# Side-chain swaps in a minibinder against a Fibrobacter protein

The target is a DUF3791 domain-containing protein from Fibrobacter.

Target sequence: MDKQISWTVAAISEFAKAKALSVKQVFNYLSLFKGLDFLQEHYGAEHLLSFDDAVDDLTAICQRNGGQIR

Starting binder: MTLMEIAFRLFVFILAEGDESKDPEEKKAIDQLKEALPKSYADNIEAAKKVRAVAVDGYVKNAAQELVEVLKGLKAEQEAAQ

Predicted complex (target, then binder):
Amino acid sequence: MDKQISWTVAAISEFAKAKALSVKQVFNYLSLFKGLDFLQEHYGAEHLLSFDDAVDDLTAICQRNGGQIR
Amino acid sequence: MTLMEIAFRLFVFILAEGDESKDPEEKKAIDQLKEALPKSYADNIEAAKKVRAVAVDGYVKNAAQELVEVLKGLKAEQEAAQ
């Protein structure tokens, strides 16, 4: 299967783990604050990073778009 | 929205519902779908069909059906690009 799909699912799961949120809460949050768009648009660079780095980038992008999760 | 974006949204929804499912057979099928993620489109299509077959939650059943169709579309795109 295309690696972008499996990597994206894993990145969402790692964000949930890092923020102590359910995957459902994170999916809704990332959808609302452009985190899902970011993962799709920047997959080429982000999948080469550690998940910790990807989580940091998601945190920053969502905050820039109005999200309040640190 | 691309087929790829639709696919990962359906995956995340189904996996999240599996974590909250109280039905052992539904939860088992969703866990098997999670294990199929790194495998082929064919493996994921079969795992999604199993979720559709055993799901007790109507939203999960419908999402699994949609995932089957989306994965078939992505598989066809991959084959056309070869």

All structures and outcomes here are predicted by a model rather than measured, and real binding may differ.

## A16K, L71M and L74Y

Problem: How does the starting binder, the first incumbent, respond to A16K, L71M and L74Y?

Solution: The result is a predicted loss. Binder A16 originally rests against target V23 and K24, while both leucines only graze the target. The variant cannot be placed reliably, so repulsion between the new lysine and target K24 is just one possible cause.

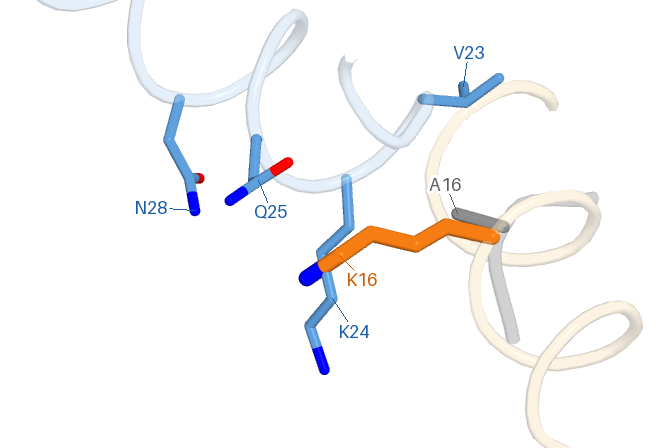
A16K is overlaid on the incumbent's pose, with the old side chain gray, the new one orange and target V23, K24, Q25 and N28 blue. Only one of the repeated predictions is pictured each time, with dashes for its possible hydrogen bonds; the text goes by what most predictions agree on, which may be fewer bonds.

## E5H and S40W

Problem: What follows from E5H with S40W?

Solution: A loss is predicted. Binder E5 lies against target Q40, near the like-charged D37, and binder S40 brushes target M1. Removing the acid should ease repulsion, yet no dependable pose emerges, leaving the result unexplained.

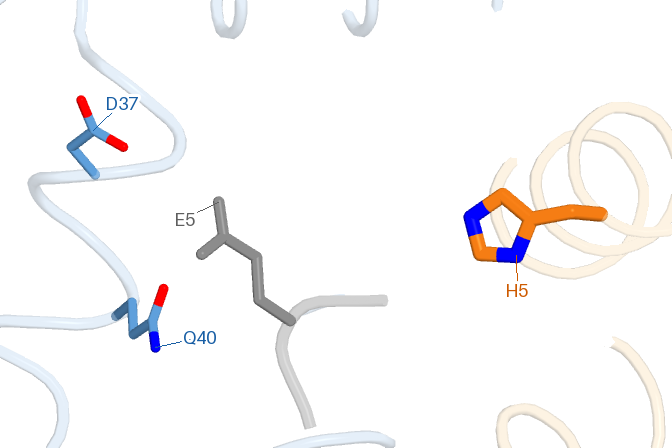
E5H is overlaid on the incumbent's pose beside target D37 and Q40.

## F8L and L71W

Problem: How do F8L and L71W fare?

Solution: They bring a predicted loss. Binder F8, in helix 1, contacts target T8 and L36, whereas binder L71 is peripheral. Leucine may fill the ring's space poorly, but the variant's placement is uncertain.

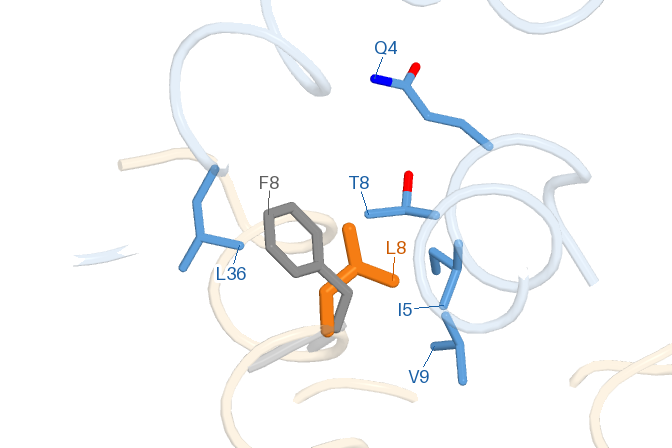
F8L is superimposed on the incumbent's pose near target T8 and L36.

## E5H, L37F and L74A

Problem: What happens with E5H, L37F and L74A?

Solution: This variant shows a predicted loss, with no trustworthy pose. Binder L37, in helix 2, leans on target V9, and binder L74 skims target I5. Resizing both could spoil the fit, although E5H may also contribute.

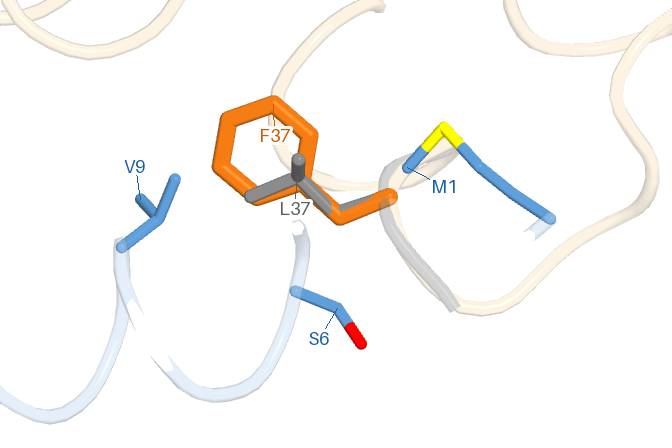
L37F is overlaid on the incumbent's pose near target S6 and V9.

## K39M, S40I and N44L

Problem: Do the hydrophobic swaps K39M, S40I and N44L help?

Solution: No, the predicted loss is large. All three original residues border target M1, with binder K39 making a backbone-to-backbone hydrogen bond. The variant docks unreliably, perhaps because nonpolar side chains unsettle this loop and the adjoining helix 3.

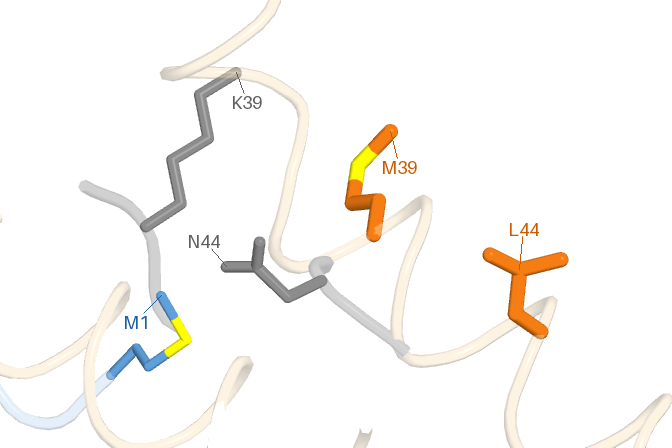
K39M and N44L are overlaid on the incumbent's pose around target M1.

## F11V and L74I

Problem: What comes of F11V and L74I?

Solution: The pair gives a predicted loss. Binder F11 covers target M1 and I5, while binder L74 hardly reaches the latter. Valine may be too short to replace the ring, though no clear pose confirms this.

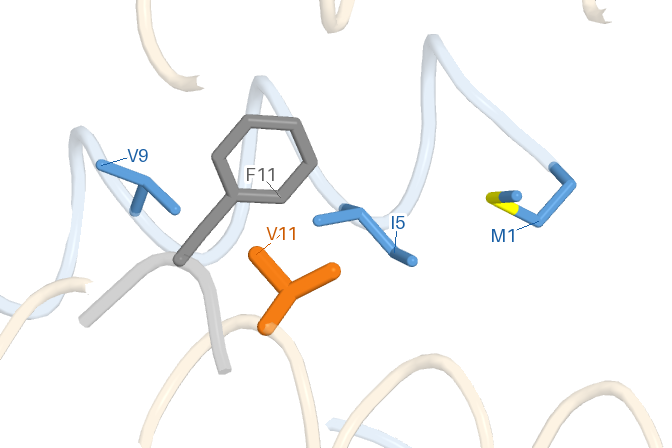
F11V appears with target M1, I5 and V9.

## S40N and L71F

Problem: How do S40N and L71F compare with the incumbent?

Solution: They amount to a predicted loss. Both original residues only brush target M1, and the variant's position is unresolved, so the contacts offer no explanation.

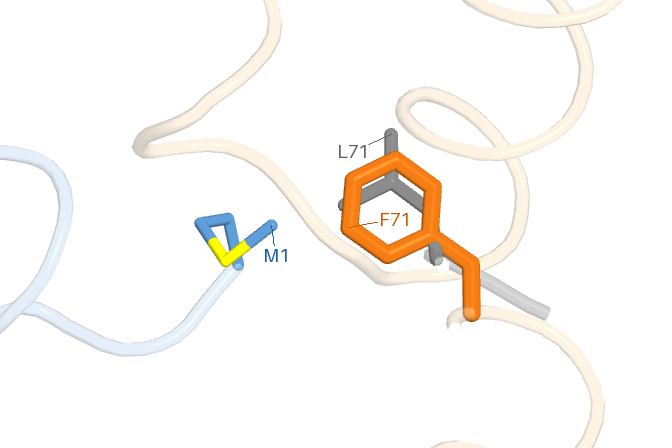
L71F is shown beside target M1.

## A16L and E17M

Problem: What do the neighbouring helix 1 swaps A16L and E17M do?

Solution: They produce a large predicted gain, and this variant becomes the incumbent. Where alanine meets target V23 and K24, leucine spans target V9, I12, S13 and V23. Methionine trades glutamate's salt bridge to target K24 for packing against V23 and K24.

The pose also shifts: binder F8 picks up target Q4 and I5, while binder M4 leaves them for target M1. Broader hydrophobic coverage plausibly helps, but neither swap can be credited alone.

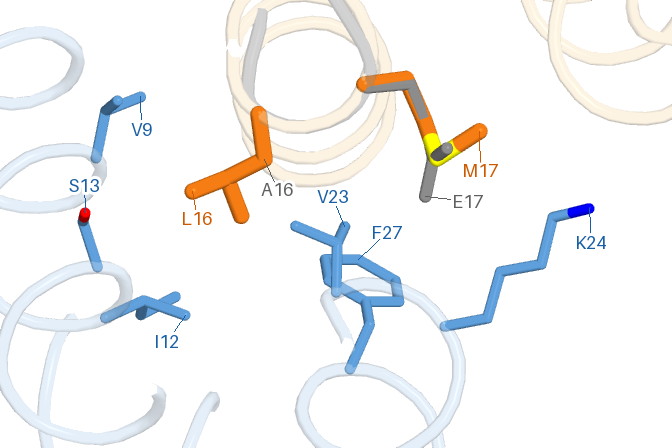
A16L and E17M appear near target V9, I12, S13, V23 and K24, with the old binder overlaid on the new pose.

## E5L, P38K and Y59W

Problem: With A16L and E17M carried forward, what do E5L, P38K and Y59W add?

Solution: The prediction is essentially unchanged, and the incumbent stays. Binder positions 5 and 38 still only graze target Q40 and D2, respectively. Tryptophan in helix 4 lies against target K24 as tyrosine does, suggesting that either ring fits.

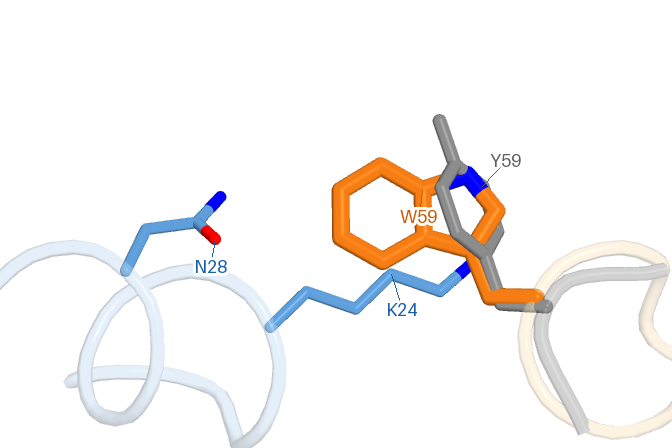
Y59W is drawn with target K24 and N28.

## D57Y and Y59W

Problem: What if D57Y accompanies Y59W?

Solution: A large predicted loss follows. Binder loop residue D57 forms a salt bridge with target K24, but tyrosine finds no lasting contact. Binder W59 still meets that lysine, while binder M17 loses its packing. Since Y59W is tolerated in the preceding variant, the missing charge is the likelier cause.

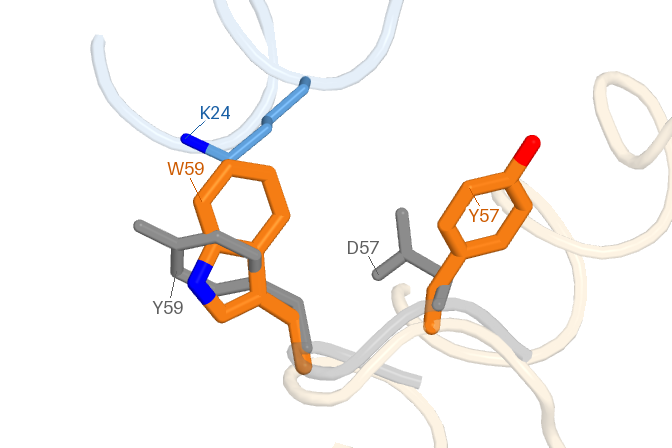
D57Y and Y59W appear with target K24.

## F8Q, R9V and Y59W

Problem: How does the combination F8Q, R9V and Y59W perform?

Solution: It suffers a large predicted loss. Binder F8 contacts target Q4, I5, T8 and Q40, whereas glutamine reaches only M1 and I5. Binder R9 rests on target L36, pairs with D37 and hydrogen-bonds to Q40, while valine makes only glancing contacts. Binder W59 stays on target K24, so the helix 1 swaps are probably responsible.

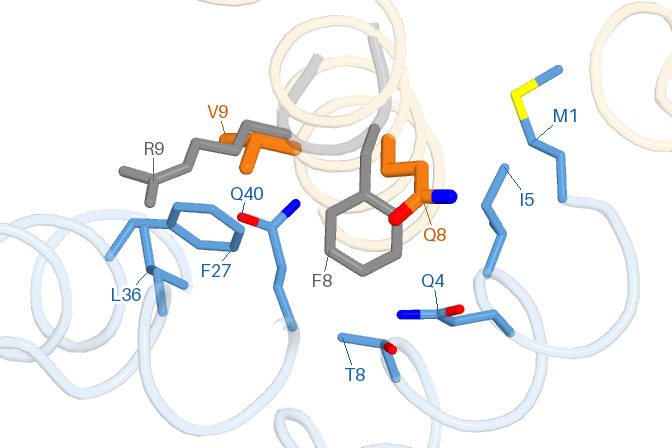
F8Q and R9V are shown among target M1, I5, T8, L36 and Q40.

## F8I, R9Y and L16F

Problem: Where do F8I, R9Y and L16F leave the design?

Solution: It stays about level in prediction, so the incumbent remains. In a shifted pose, isoleucine keeps target I5 and T8 and adds V9. Tyrosine gives up arginine's polar bonds for target F27, and phenylalanine covers target S13, A16 and V23. The new packing may offset what is lost.

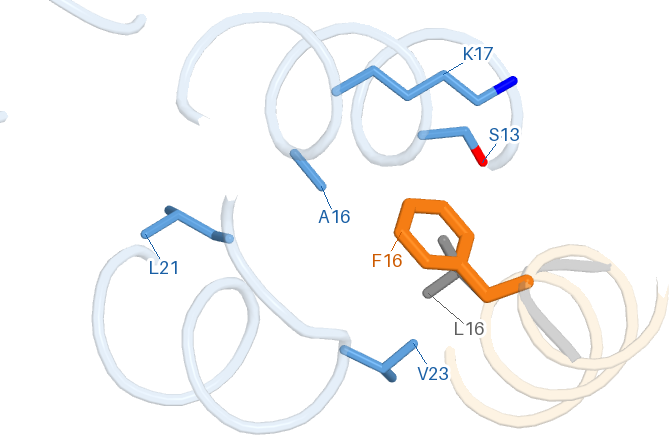
L16F appears near target S13, A16 and V23, with the old binder overlaid on the new pose.

## F8Y, F13K and D57M

Problem: What is the effect of F8Y, F13K and D57M?

Solution: The predicted loss is large. Tyrosine keeps the old ring's contacts and adds a hydrogen bond to target T8. However, lysine replaces an aromatic partner for target F27, and methionine drops the salt bridge to target K24. Either change could outweigh the added bond.

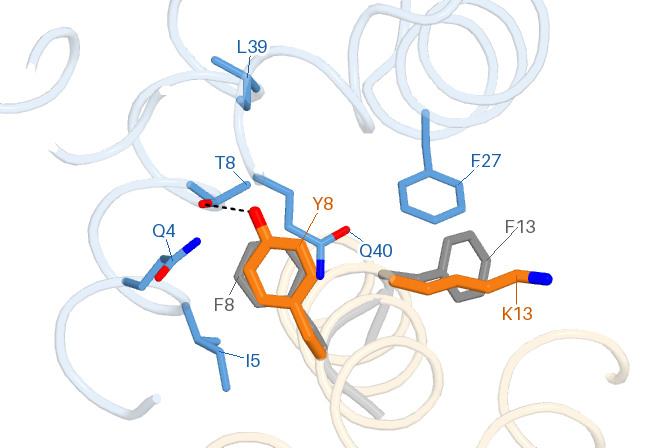
F8Y and F13K are drawn with target I5, T8, F27 and Q40.

## F8L and V12W

Problem: Does F8L paired with V12W improve the prediction?

Solution: No, it causes a large predicted loss. Binder V12 nestles against target I5, T8 and V9, next to binder F8's patch. Tryptophan may crowd this spot while leucine thins the neighbouring packing, but there is no reliable pose to check.

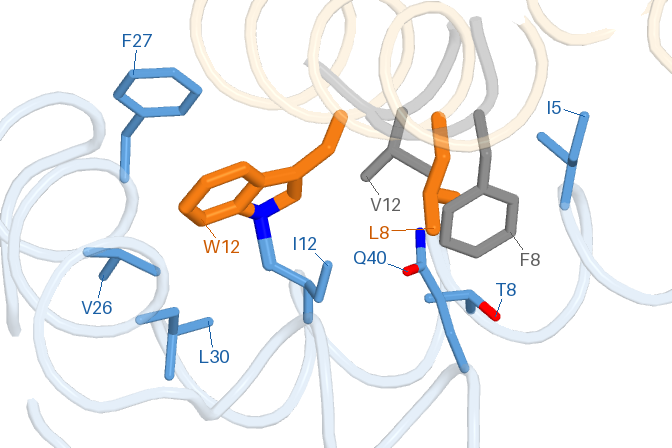
F8L and V12W appear with target I5, T8, I12 and F27.

## I14L, P24K and Y59E

Problem: What results from I14L, P24K and Y59E?

Solution: Neither a clear gain nor a clear loss is predicted, and the incumbent holds. Binder positions 14 and 24 lack stable target contacts before and after. Glutamate adds a salt bridge to target K24, possibly balanced by reduced packing from binder V12, L16 and M17.

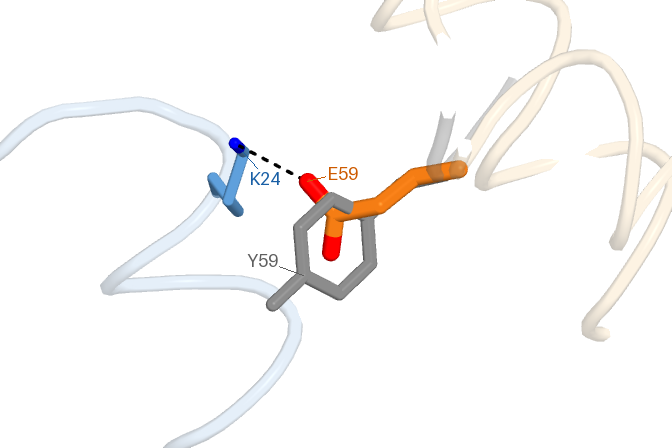
Y59E is shown beside target K24.

## V12L, D19F and Y59W

Problem: How do V12L, D19F and Y59W turn out?

Solution: Together they give a large predicted loss. The binder docks differently: its position 12 leaves target I5, T8 and V9, and its position 59 moves from target K24 to I12, S13, A16 and V23. Binder position 19 still only skims target V9. As with tryptophan, extra bulk at binder position 12 may be to blame.

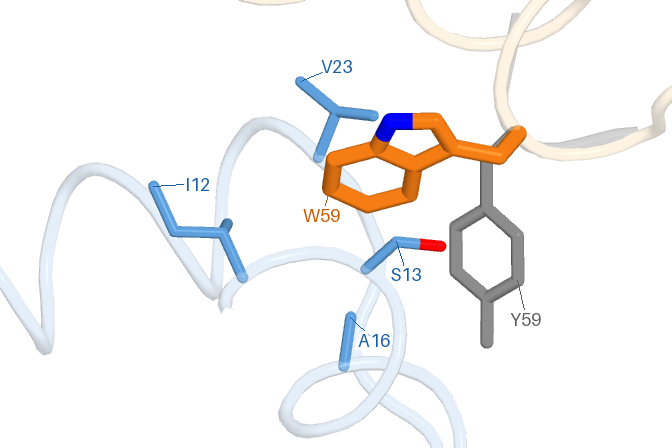
Y59W appears near target I12, S13, A16 and V23, with the old binder overlaid on the new pose.

## F13I and M17E

Problem: What happens when F13I joins the reversal M17E?

Solution: A large loss is predicted. Isoleucine keeps contact with target F27, but glutamate gives up methionine's packing without recovering the original salt bridge to target K24. Binder E20 also loses its hydrogen bond to the backbone of target V23. This pose seems to suit methionine, though F13I may share responsibility.

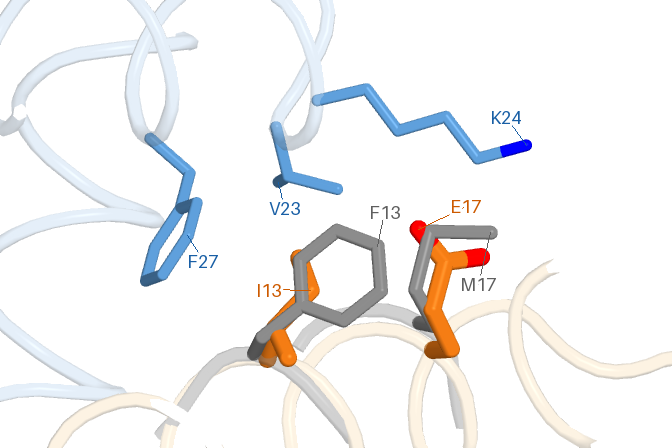
F13I and M17E are drawn with target V23, K24 and F27.

## L16A, D19L and Y59D

Problem: What about the reversal L16A, together with D19L and Y59D?

Solution: The outcome is a predicted gain, and all three swaps pass into the new incumbent. Alanine retains only target V23, but binder L19 now sits against target V9, which aspartate scarcely reaches. Binder D59 keeps contact with target K24 and adds a salt bridge. Binder F13 and E20 pick up target K24 and S22, respectively, while binder M17 leaves target V23. The added packing and charge pairing may more than compensate for the smaller alanine.

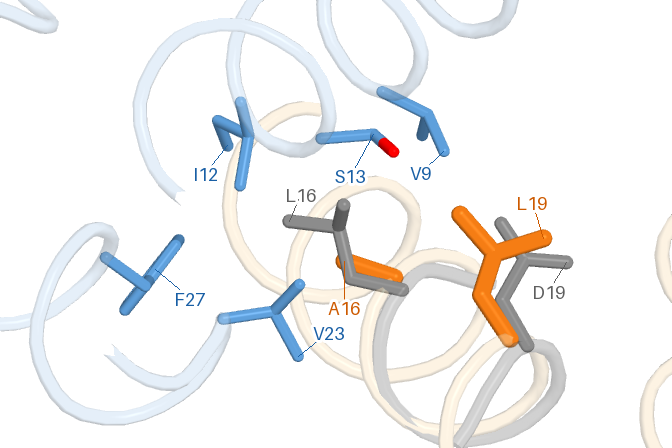
L16A and D19L appear with target V9, I12, S13 and V23.

## R9N, F11Y and D57Y

Problem: How does this incumbent respond to R9N, F11Y and D57Y?

Solution: It shows a predicted loss. Asparagine preserves arginine's hydrogen bond to target Q40 but loses L36 and D37. Binder Y11 keeps target I5 but not M1, and binder Y57 forfeits the salt bridge to target K24. Losing these charge pairs is a plausible cause.

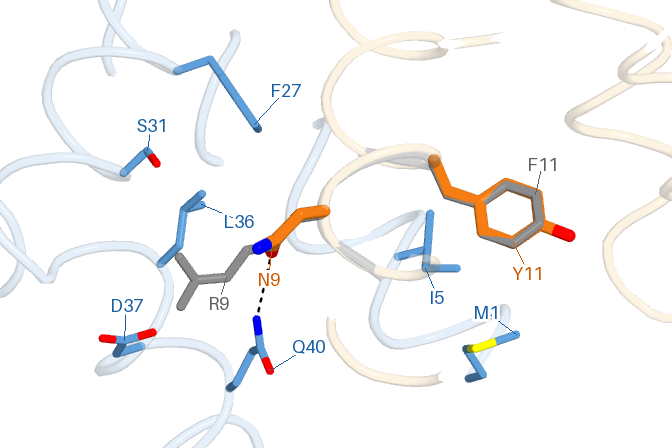
R9N and F11Y are shown with target M1, I5, L36, D37 and Q40.

## What the target wants from a binder

The best design carries E17M, D19L and Y59D, with alanine restored at position 16, for a large predicted gain over the start.

Final binder: MTLMEIAFRLFVFILAMGLESKDPEEKKAIDQLKEALPKSYADNIEAAKKVRAVAVDGDVKNAAQELVEVLKGLKAEQEAAQ

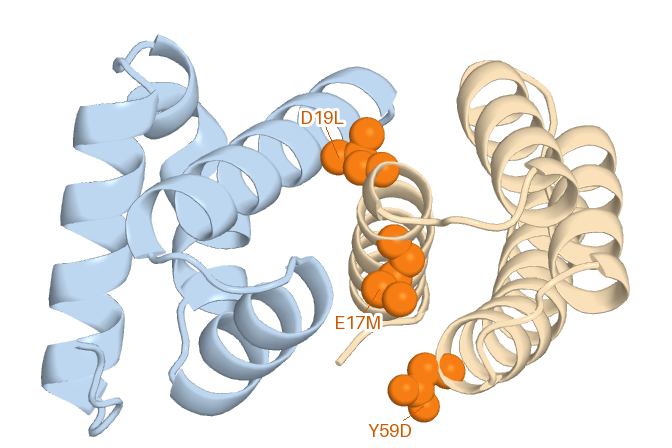
The whole complex shows the target in pale blue and the binder in pale orange, with E17M, D19L and Y59D as orange spheres.

The predictions favor a hydrophobic face along binder helix 1. Aromatic F8 and F11, compact V12, and aliphatic L15 and L19 cover target M1, I5, T8 and V9, supported by binder L37 in helix 2. Binder F13, A16 and M17 extend this face over target V23, K24 and F27. Binder position 16 accommodates alanine or leucine, apparently depending on the surrounding swaps.

They also favor complementary polar groups around that face: binder R9 opposite target D37 and Q40, binder E20 at the backbone of target V23, and acids at binder positions 57 and 59 beside target K24.

Because the swaps come in groups, the cautions are inferences. The predictions argue against enlarging binder V12, shrinking F11, removing the charge of D57, returning M17 to glutamate, or replacing F8, R9 or F13 without compensating packing.